# Redesigning a Nanobody Against Elongation Factor 1-beta

The target is elongation factor 1-beta from a Thermoplasmatales archaeon.

Target sequence: MGKVAIKFKLMPSDVSLNLESIKEQADKIMPHYAKIVKKEISPVAFGLKALFLTVVMPDQSPDEIVEKLEKIEGIESVTVEEVGLI

Starting nanobody, numbered sequentially from its first residue: QVQLVESGGGLVQPGGSLRLSCAASGSISSNSVMGWYRQAPGKQRELVAHITSDGRTYYADSVKGRFTISRDNAKNTVYLQMNSLKPEDTAVYYCNEYDWEKWLNSTESIEEEASWGQGTQVTVSS

The predicted pose of the binder on its target:
Amino acid sequence: MGKVAIKFKLMPSDVSLNLESIKEQADKIMPHYAKIVKKEISPVAFGLKALFLTVVMPDQSPDEIVEKLEKIEGIESVTVEEVGLI
Amino acid sequence: QVQLVESGGGLVQPGGSLRLSCAASGSISSNSVMGWYRQAPGKQRELVAHITSDGRTYYADSVKGRFTISRDNAKNTVYLQMNSLKPEDTAVYYCNEYDWEKWLNSTESIEEEASWGQGTQVTVSS
């Protein structure tokens, strides 16, 4: 059974959002078949940071994970940045 | 570093087939993932297919059932069999190779971590 790593970008709706607290919320909502293996906060524009999550999971649609992450309060959008085989 | 040379591109009618090849040389690890990406004019480069050294594959939804990636480890060559070609498959096709463990342990994208070929043009037109 193949596994993939998927890198997600979570964009906050407000520059004041505490992205460190979002890391913990991401762990809580992650389906049991997936594991967050890296969390990184990085600048994406002047004055704006995003949370990047690397998730290891079975080779299947990330749509459930995207939907759950988008429901986190303060998150404006979630995009799949990459998919790689591991 | 891995060096990659693509071949097999060309002009084909809708419904036709092409087989792309990509020969790799240099230091290739057991964590090697080889693949094909494509870039149409005015669009970002997008994944078409990946294959691991032990033969596990991943395909973009847009090509599932039509394209088949395969790998000959003895020749360090990856192939993309493209069947039932459509005009929307027109693009420059790039071969790449990345070490998945190195990629996971870095902050860089596959695009930054991978070695890339020069690309081969595929044109699907009546």
């Amino acid at each position: 059974m193949g596994k993939v790593a998927i890198k997600f970008k979570l964009m906050p709706s407000d520059v004041s959002l505490n992205l460190e607290s979002i890391k913990e919320q991401a762990d809580k909502i992650m389906p049991h078949y997936a594991k967050i293996v890296k969390k990184e906060i990085s600048p994406v524009a002047f004055g704006l940071k995003a949370l990047f999550l690397t998730v290891v999971m079975p080779d299947q649609s990330p749509d459930e994970i995207v939907e759950k992450l988008e429901k986190i309060e303060g998150i404006e959008s979630v995009t799949v940045e990459e998919v790689g085989l591991i | 570093q891995v060096q990659l040379v693509e071949s097999g591109g060309g002009l084909v009618q809708p419904g036709g087939s092409l087989r792309l090849s990509c020969a790799a040389s240099g230091s290739i690890s057991s964590n090697s993932v080889m693949g094909w990406y494509r870039q149409a004019p005015g669009k970002q480069r997008e994944l078409v297919a990946h294959i691991t050294s032990d033969g596990r594959t991943y395909y973009a939804d847009s090509v599932k059932g039509r394209f088949t990636i395969s790998r000959d480890n003895a020749k360090n060559t990856v192939y993309l069999q493209m069947n039932s070609l459509k005009p929307e498959d027109t693009a420059v096709y790039y071969c790449n190779e990345y070490d998945w463990e190195k990629w996971l342990n870095s902050t860089e994208s596959i695009e930054e971590e991978a070695s890339w070929g020069q690309g081969t043009q595929v044109t699907v037109s009546s």

Every structure and every change in binding described here was computed, not measured.

## Y58V + Y98D

The first design changed two tyrosines. Y58, in CDR2, touched V4, D59, V83 and L85 of the target. Y98, in CDR3, used its side chain to hydrogen-bond the backbone of L85.

The pair was predicted to be severely damaging, so the incumbent stayed. Neither V58 nor D98 could be placed reliably against the target. Both are smaller than tyrosine and lack its ring, so lost contact is the likely reason, though the two effects cannot be separated.

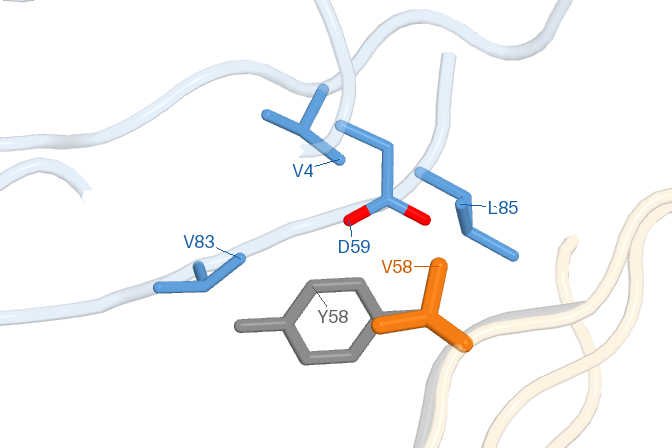
Y58V laid onto the earlier design's pose, with the old side chain in gray, the new one in orange and target residues V4, D59, V83 and L85 in blue. Only one of the repeated predictions is pictured each time, with dashes for its possible hydrogen bonds; the text counts only contacts that most of the models share.

## W100R + E111N

Next came two more CDR3 positions. W100 lay against the target's I86, while E111 only grazed E82.

This design was predicted to be tolerated, ranking about level with the incumbent, which was kept. R100 still lay against I86, and N111 still grazed E82. Elsewhere on the binder, W103 also reached I86, and the backbone of N105 hydrogen-bonded K38. Arginine is long, which probably let it keep the contact that the tryptophan had made.

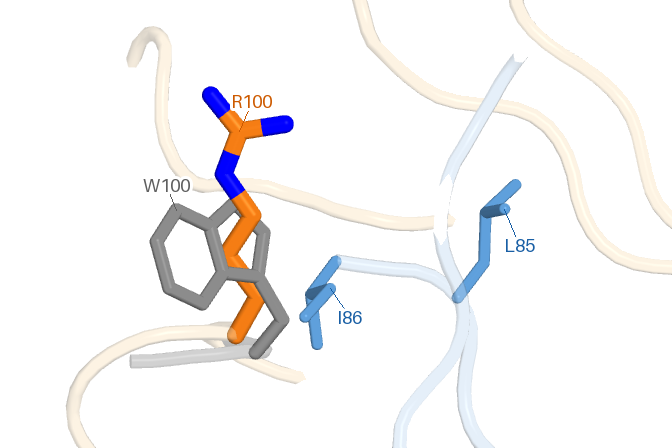
W100R beside target residues L85 and I86.

## Y58Q + I110E

Here Y58 came up again, with its contacts to V4, D59, V83 and L85. Its partner, I110 in CDR3, rested against the target's E82 and hydrogen-bonded it through the binder's backbone.

Computed binding went down, and the incumbent was unchanged. Neither new side chain settled into a dependable position. Glutamine is smaller than tyrosine and has no ring, so it probably covered V83 and L85 less well. How much of the loss belonged to I110E is unknown.

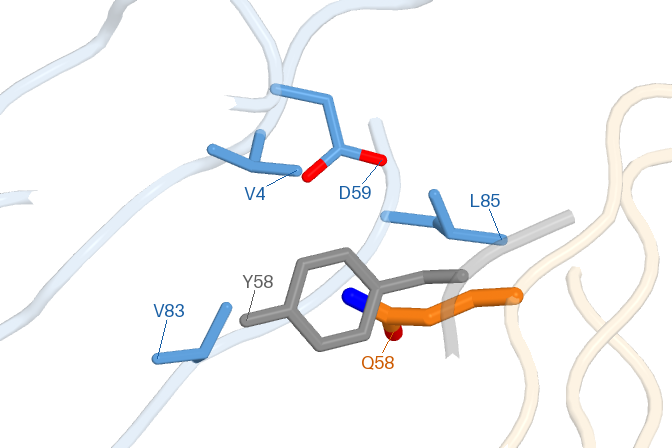
Y58Q beside target residues V4, D59, V83 and L85.

## I51V + Y98W

I51, in CDR2, made only slight contact with L85. Y98 was the tyrosine whose side chain hydrogen-bonded that residue's backbone.

The design ranked about the same as the incumbent and was not carried forward. V51 kept its slight contact, but W98 held no lasting contact with the target, and the binder's V33 also came away from L85. The contacts do not explain why so much could be lost at so little predicted cost. Tryptophan did, however, keep a large aromatic side chain at position 98.

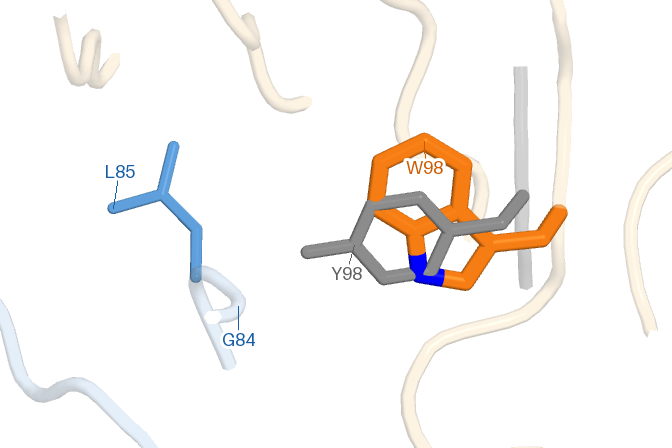
Y98W beside target residues G84 and L85.

## T57Y + E108Q

T57, in CDR2, brushed D59 and L85. E108, in CDR3, hydrogen-bonded the target's K7, but through its backbone rather than its acidic side chain.

No real change was predicted, and the incumbent remained in place. Y57 still brushed L85, Q108 kept the backbone hydrogen bond to K7, and Y58 lost its contact with V83. Because the bond to K7 came from the backbone, the negative charge at 108 was probably not essential.

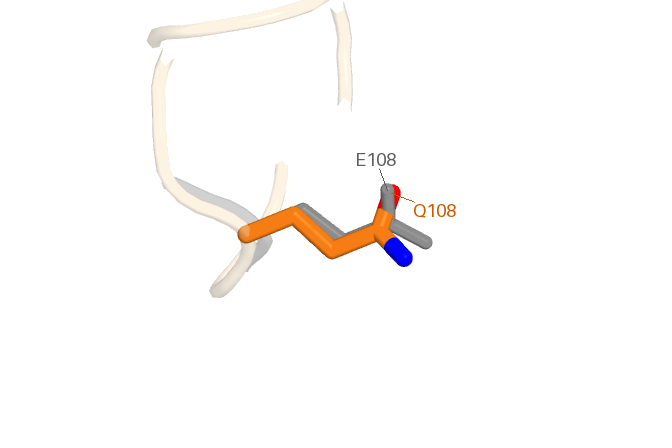
E108Q, with no target residue close enough to be drawn.

## N105F + T107V

These two sit close together in CDR3. N105 made marginal contact with K38, and T107 rested against E40.

The result was again neutral: the substitutions were predicted to be tolerated, and the incumbent stayed. F105 now lay against V37, while V107 only skimmed K38 and E40. The backbones of W103 and S106 both hydrogen-bonded K7, but S106 gave up its bond to K38. V33 lost L85, and Y58 lost D59. The gains and losses may simply have offset one another.

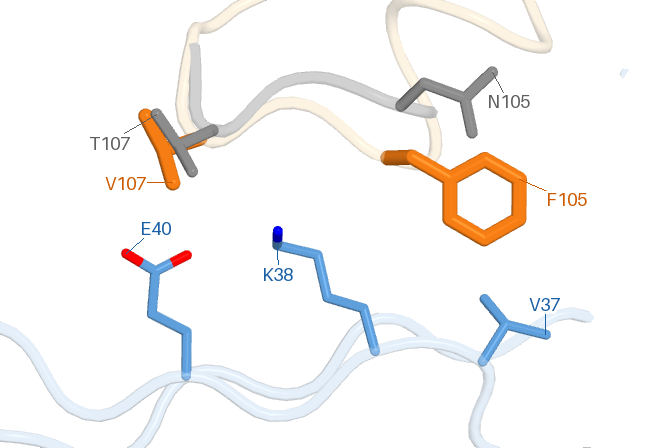
T107V and N105F beside target residues V37, K38 and E40.

## W100L + I110K

W100 covered I86. I110 touched E82 and hydrogen-bonded it through its backbone.

This one ranked far worse, and the incumbent was retained. Neither L100 nor K110 found a reliable place in the model. Leucine is much smaller than tryptophan and probably covered I86 poorly, but K110 may have done as much harm, or more.

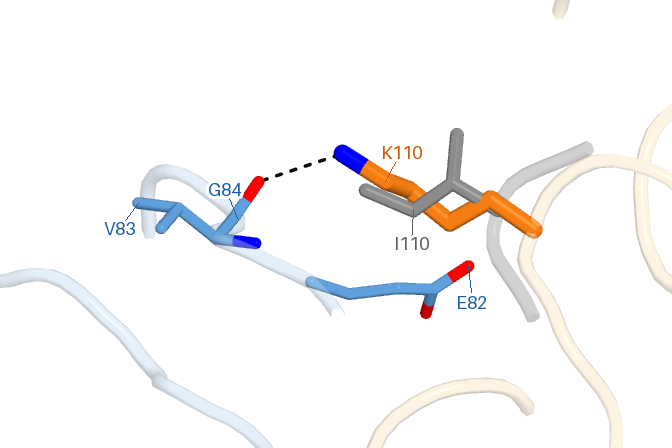
I110K beside target residues E82, V83 and G84.

## W100L + W103L

Now both CDR3 tryptophans became leucine. W100 covered I86. W103 spread over A5, K7, E82 and G84, and its side chain also hydrogen-bonded E82.

Computed binding fell sharply, leaving the incumbent as it was. Neither leucine could be positioned with any certainty. Leucine is smaller and cannot hydrogen-bond through its side chain, so the pair probably lost both coverage and the link to E82.

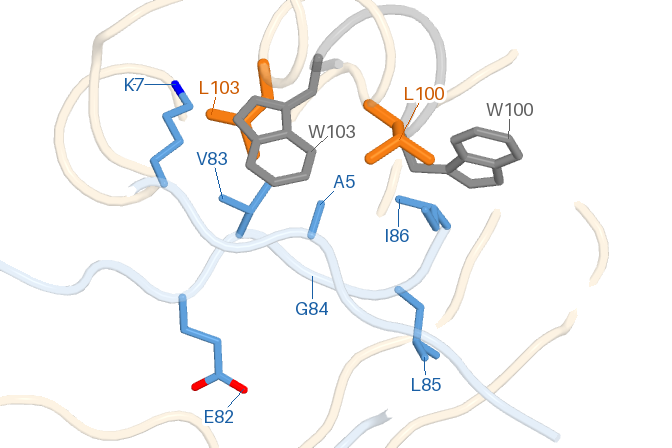
W103L and W100L beside target residues A5, K7, E82, V83, G84, L85 and I86.

## Y98P + I110R

Y98 hydrogen-bonded the backbone of L85 through its side chain. I110 rested on E82 and bonded it through the backbone.

The pair was predicted to be highly damaging and was dropped. The model gave no trustworthy placement for P98 or R110. Since W98 had been tolerated without that hydrogen bond, the missing aromatic ring is a likelier cause at 98 than the missing bond. Even so, I110R could account for part of the loss.

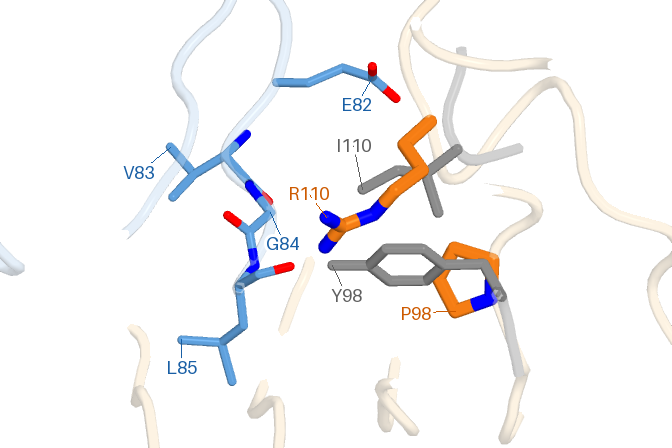
I110R and Y98P laid onto the earlier design's pose, beside target residues E82, V83, G84 and L85.

## Y98I + N105D

Y98 was again the side chain bonded to L85's backbone, and N105 lay at the edge of K38.

The design ranked far worse than the incumbent, which held its place. Neither I98 nor D105 was placed convincingly. Aspartate near the positively charged K38 offers no obvious reason for the drop, so the lost ring at 98 is the more plausible one, though the pair was never split.

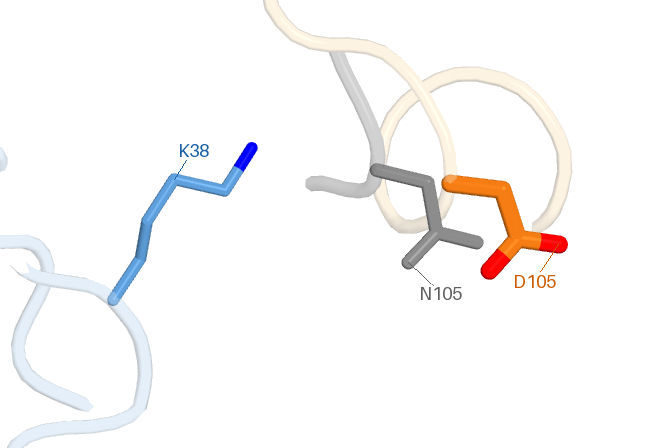
N105D laid onto the earlier design's pose, beside target residue K38.

## H50T + T57I

Both of these are in CDR2. H50 rested against L85, and T57 brushed D59 and L85.

Predicted binding hardly moved, and the incumbent was kept. T50 and I57 each made only light contact with L85. Three other contacts disappeared: V33 with L85, Y58 with D59, and the hydrogen bond from Y98 to L85's backbone. The contacts alone would suggest a penalty, and they do not explain its absence.

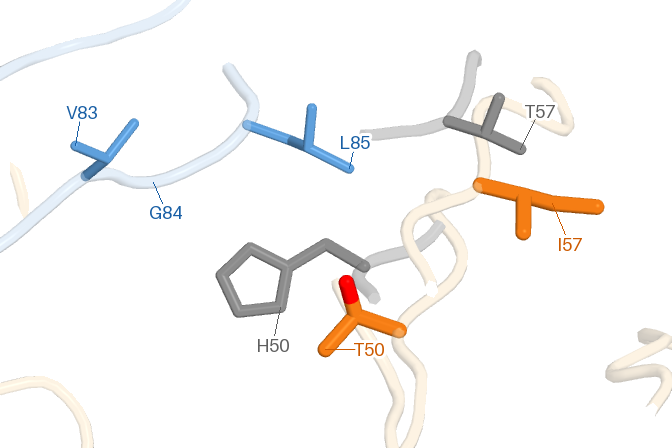
H50T and T57I beside target residues V83, G84 and L85.

## L104A + S106H

L104, in CDR3, touched I86 with its side chain and hydrogen-bonded K38 through its backbone. S106 bonded K38 through its backbone too.

The substitutions were predicted to be damaging, and the incumbent stood. A104 and H106 both lacked a dependable position. Alanine is small and probably left I86 less covered, but histidine's added bulk may also have contributed.

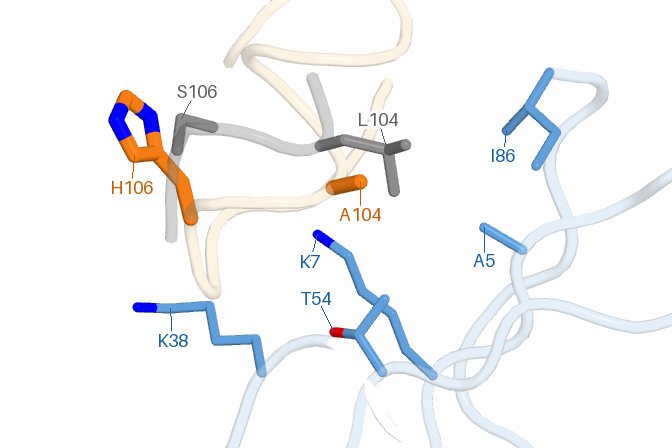
L104A and S106H beside target residues A5, K7, K38, T54 and I86.

## Y98K + N105Q

Y98, bonded to the backbone of L85, was paired once more with N105, at the fringe of K38.

Computed binding dropped heavily, and the design was set aside. Neither K98 nor Q105 could be located reliably. Lysine is long but not aromatic, which again points tentatively to the ring at 98.

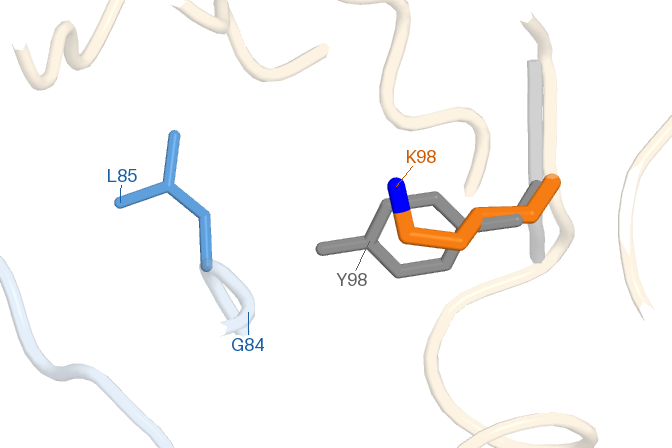
Y98K laid onto the earlier design's pose, beside target residues G84 and L85.

## W103I + I110V

W103 covered A5, K7, E82 and G84 and hydrogen-bonded E82 through its side chain. I110 also rested on E82, with a backbone hydrogen bond.

This design ranked far worse, and the incumbent went on unchanged. I103 and V110 were both poorly defined in the model. Isoleucine is smaller than tryptophan and has no polar group to offer E82, which is probably part of the cause.

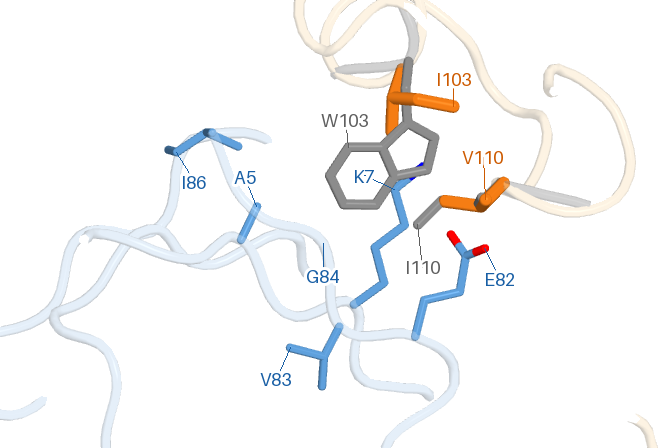
W103I and I110V laid onto the earlier design's pose, beside target residues A5, K7, E82, V83, G84 and I86.

## Y58G + I110Y

Y58 touched V4, D59, V83 and L85, and I110 held E82 by side-chain contact and a backbone hydrogen bond.

The pair was predicted to be damaging, so nothing was carried forward. Neither position gave a reliable arrangement. Glycine has no side chain to cover the target, a likely contributor, though tyrosine at 110 may have been one as well.

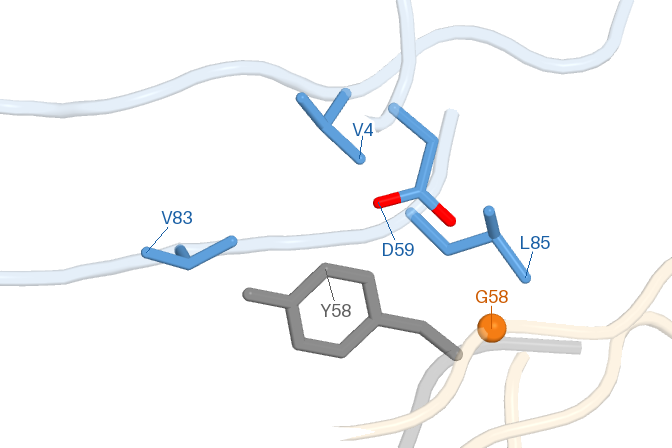
Y58G beside target residues V4, D59, V83 and L85.

## W103Q + S109Y

W103 had its broad contact with A5, K7, E82 and G84 and its side-chain hydrogen bond to E82. S109 merely grazed E82.

The predicted damage was large, and the incumbent survived. Q103 and Y109 were not placed reliably. Glutamine is polar, but it is smaller than tryptophan and not aromatic, so lost coverage is the probable reason at 103. The share due to S109Y is unknown.

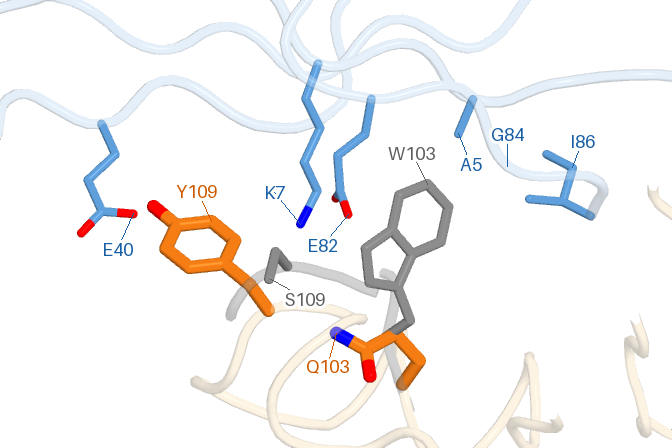
W103Q and S109Y laid onto the earlier design's pose, beside target residues A5, K7, E40, E82, G84 and I86.

## T52S + E108S

T52, in CDR2, rested against L85. E108 hydrogen-bonded K7 through its backbone.

The design ranked better and became the new incumbent, carrying both serines forward. S52 made only slight contact with L85, and S108 had no lasting contact at all. W103 gained I86, while T107 lost E40. These contacts do not explain the predicted gain, and neither serine can be credited alone.

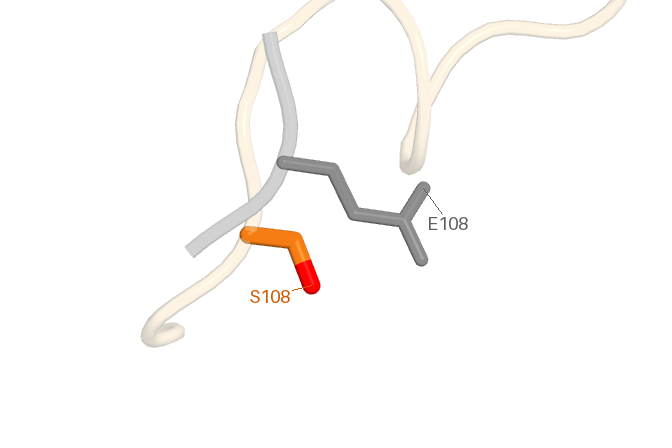
E108S, with no target residue close enough to be drawn.

## Y58R + L104I

This design was built on the two serines. In that incumbent, Y58 touched V83 and L85, and L104 touched I86.

The pair was predicted to be advantageous and was carried forward. R58 kept V83 and L85 and added D59, with a salt bridge. I104 made light contact with A5, K38, T54 and I86. R56 gained G2 and a side-chain hydrogen bond to K3's backbone, and W103's backbone bonded K7. In exchange, W103 lost I86, and S106 lost its bond to K38. Opposite charges on R58 and D59 probably helped, though L104I was never tested apart.

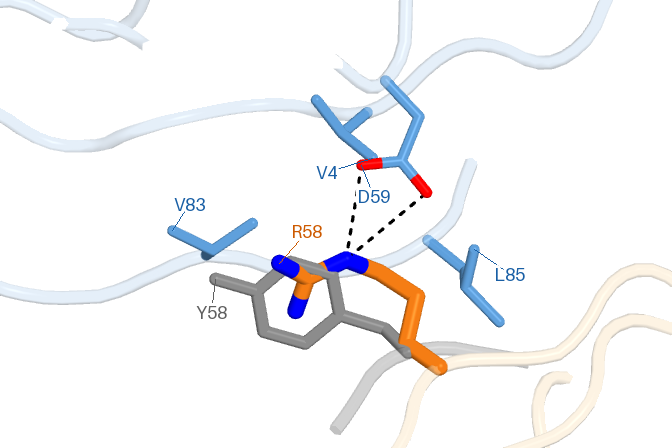
Y58R beside target residues V4, D59, V83 and L85.

## The Final Design

The overall best design carried T52S, E108S, Y58R and L104I, and it ranked far better than the start.

Final sequence: QVQLVESGGGLVQPGGSLRLSCAASGSISSNSVMGWYRQAPGKQRELVAHISSDGRTRYADSVKGRFTISRDNAKNTVYLQMNSLKPEDTAVYYCNEYDWEKWINSTSSIEEEASWGQGTQVTVSS

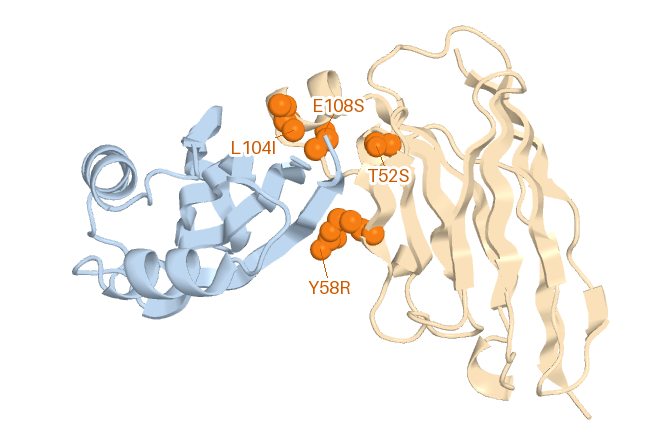
The whole final complex, with the target in pale blue, the binder in pale orange and the side chains that differ from the start as orange spheres.

## What This Target Wants from a Binder

The predictions favor a broad aromatic at binder position 103, where tryptophan covers A5, K7, E82 and G84 and bonds E82. Leucine, isoleucine and glutamine there all came with large predicted losses, each alongside another substitution.

They also favor a large aromatic at 98, near L85. Tryptophan was tolerated, while aspartate, proline, isoleucine and lysine all appeared in badly ranked pairs.

At 100, facing I86, size seems to matter more than aromaticity: arginine was tolerated, but leucine appeared only in failing pairs.

Position 58 sits beside greasy V83 and L85 and acidic D59. A long, positively charged arginine suits that mixture, whereas valine, glutamine and glycine fared poorly in their pairs.

Isoleucine at 110, against E82, is best left alone, since every pair that changed it was predicted to lose. None tested it in isolation, so this is caution rather than proof.

At 104, the predictions allow isoleucine but give a warning about alanine, which was tested only with S106H. Positions 51, 57 and 111 look forgiving, as does 50, and the acidic side chain at 108 appears dispensable.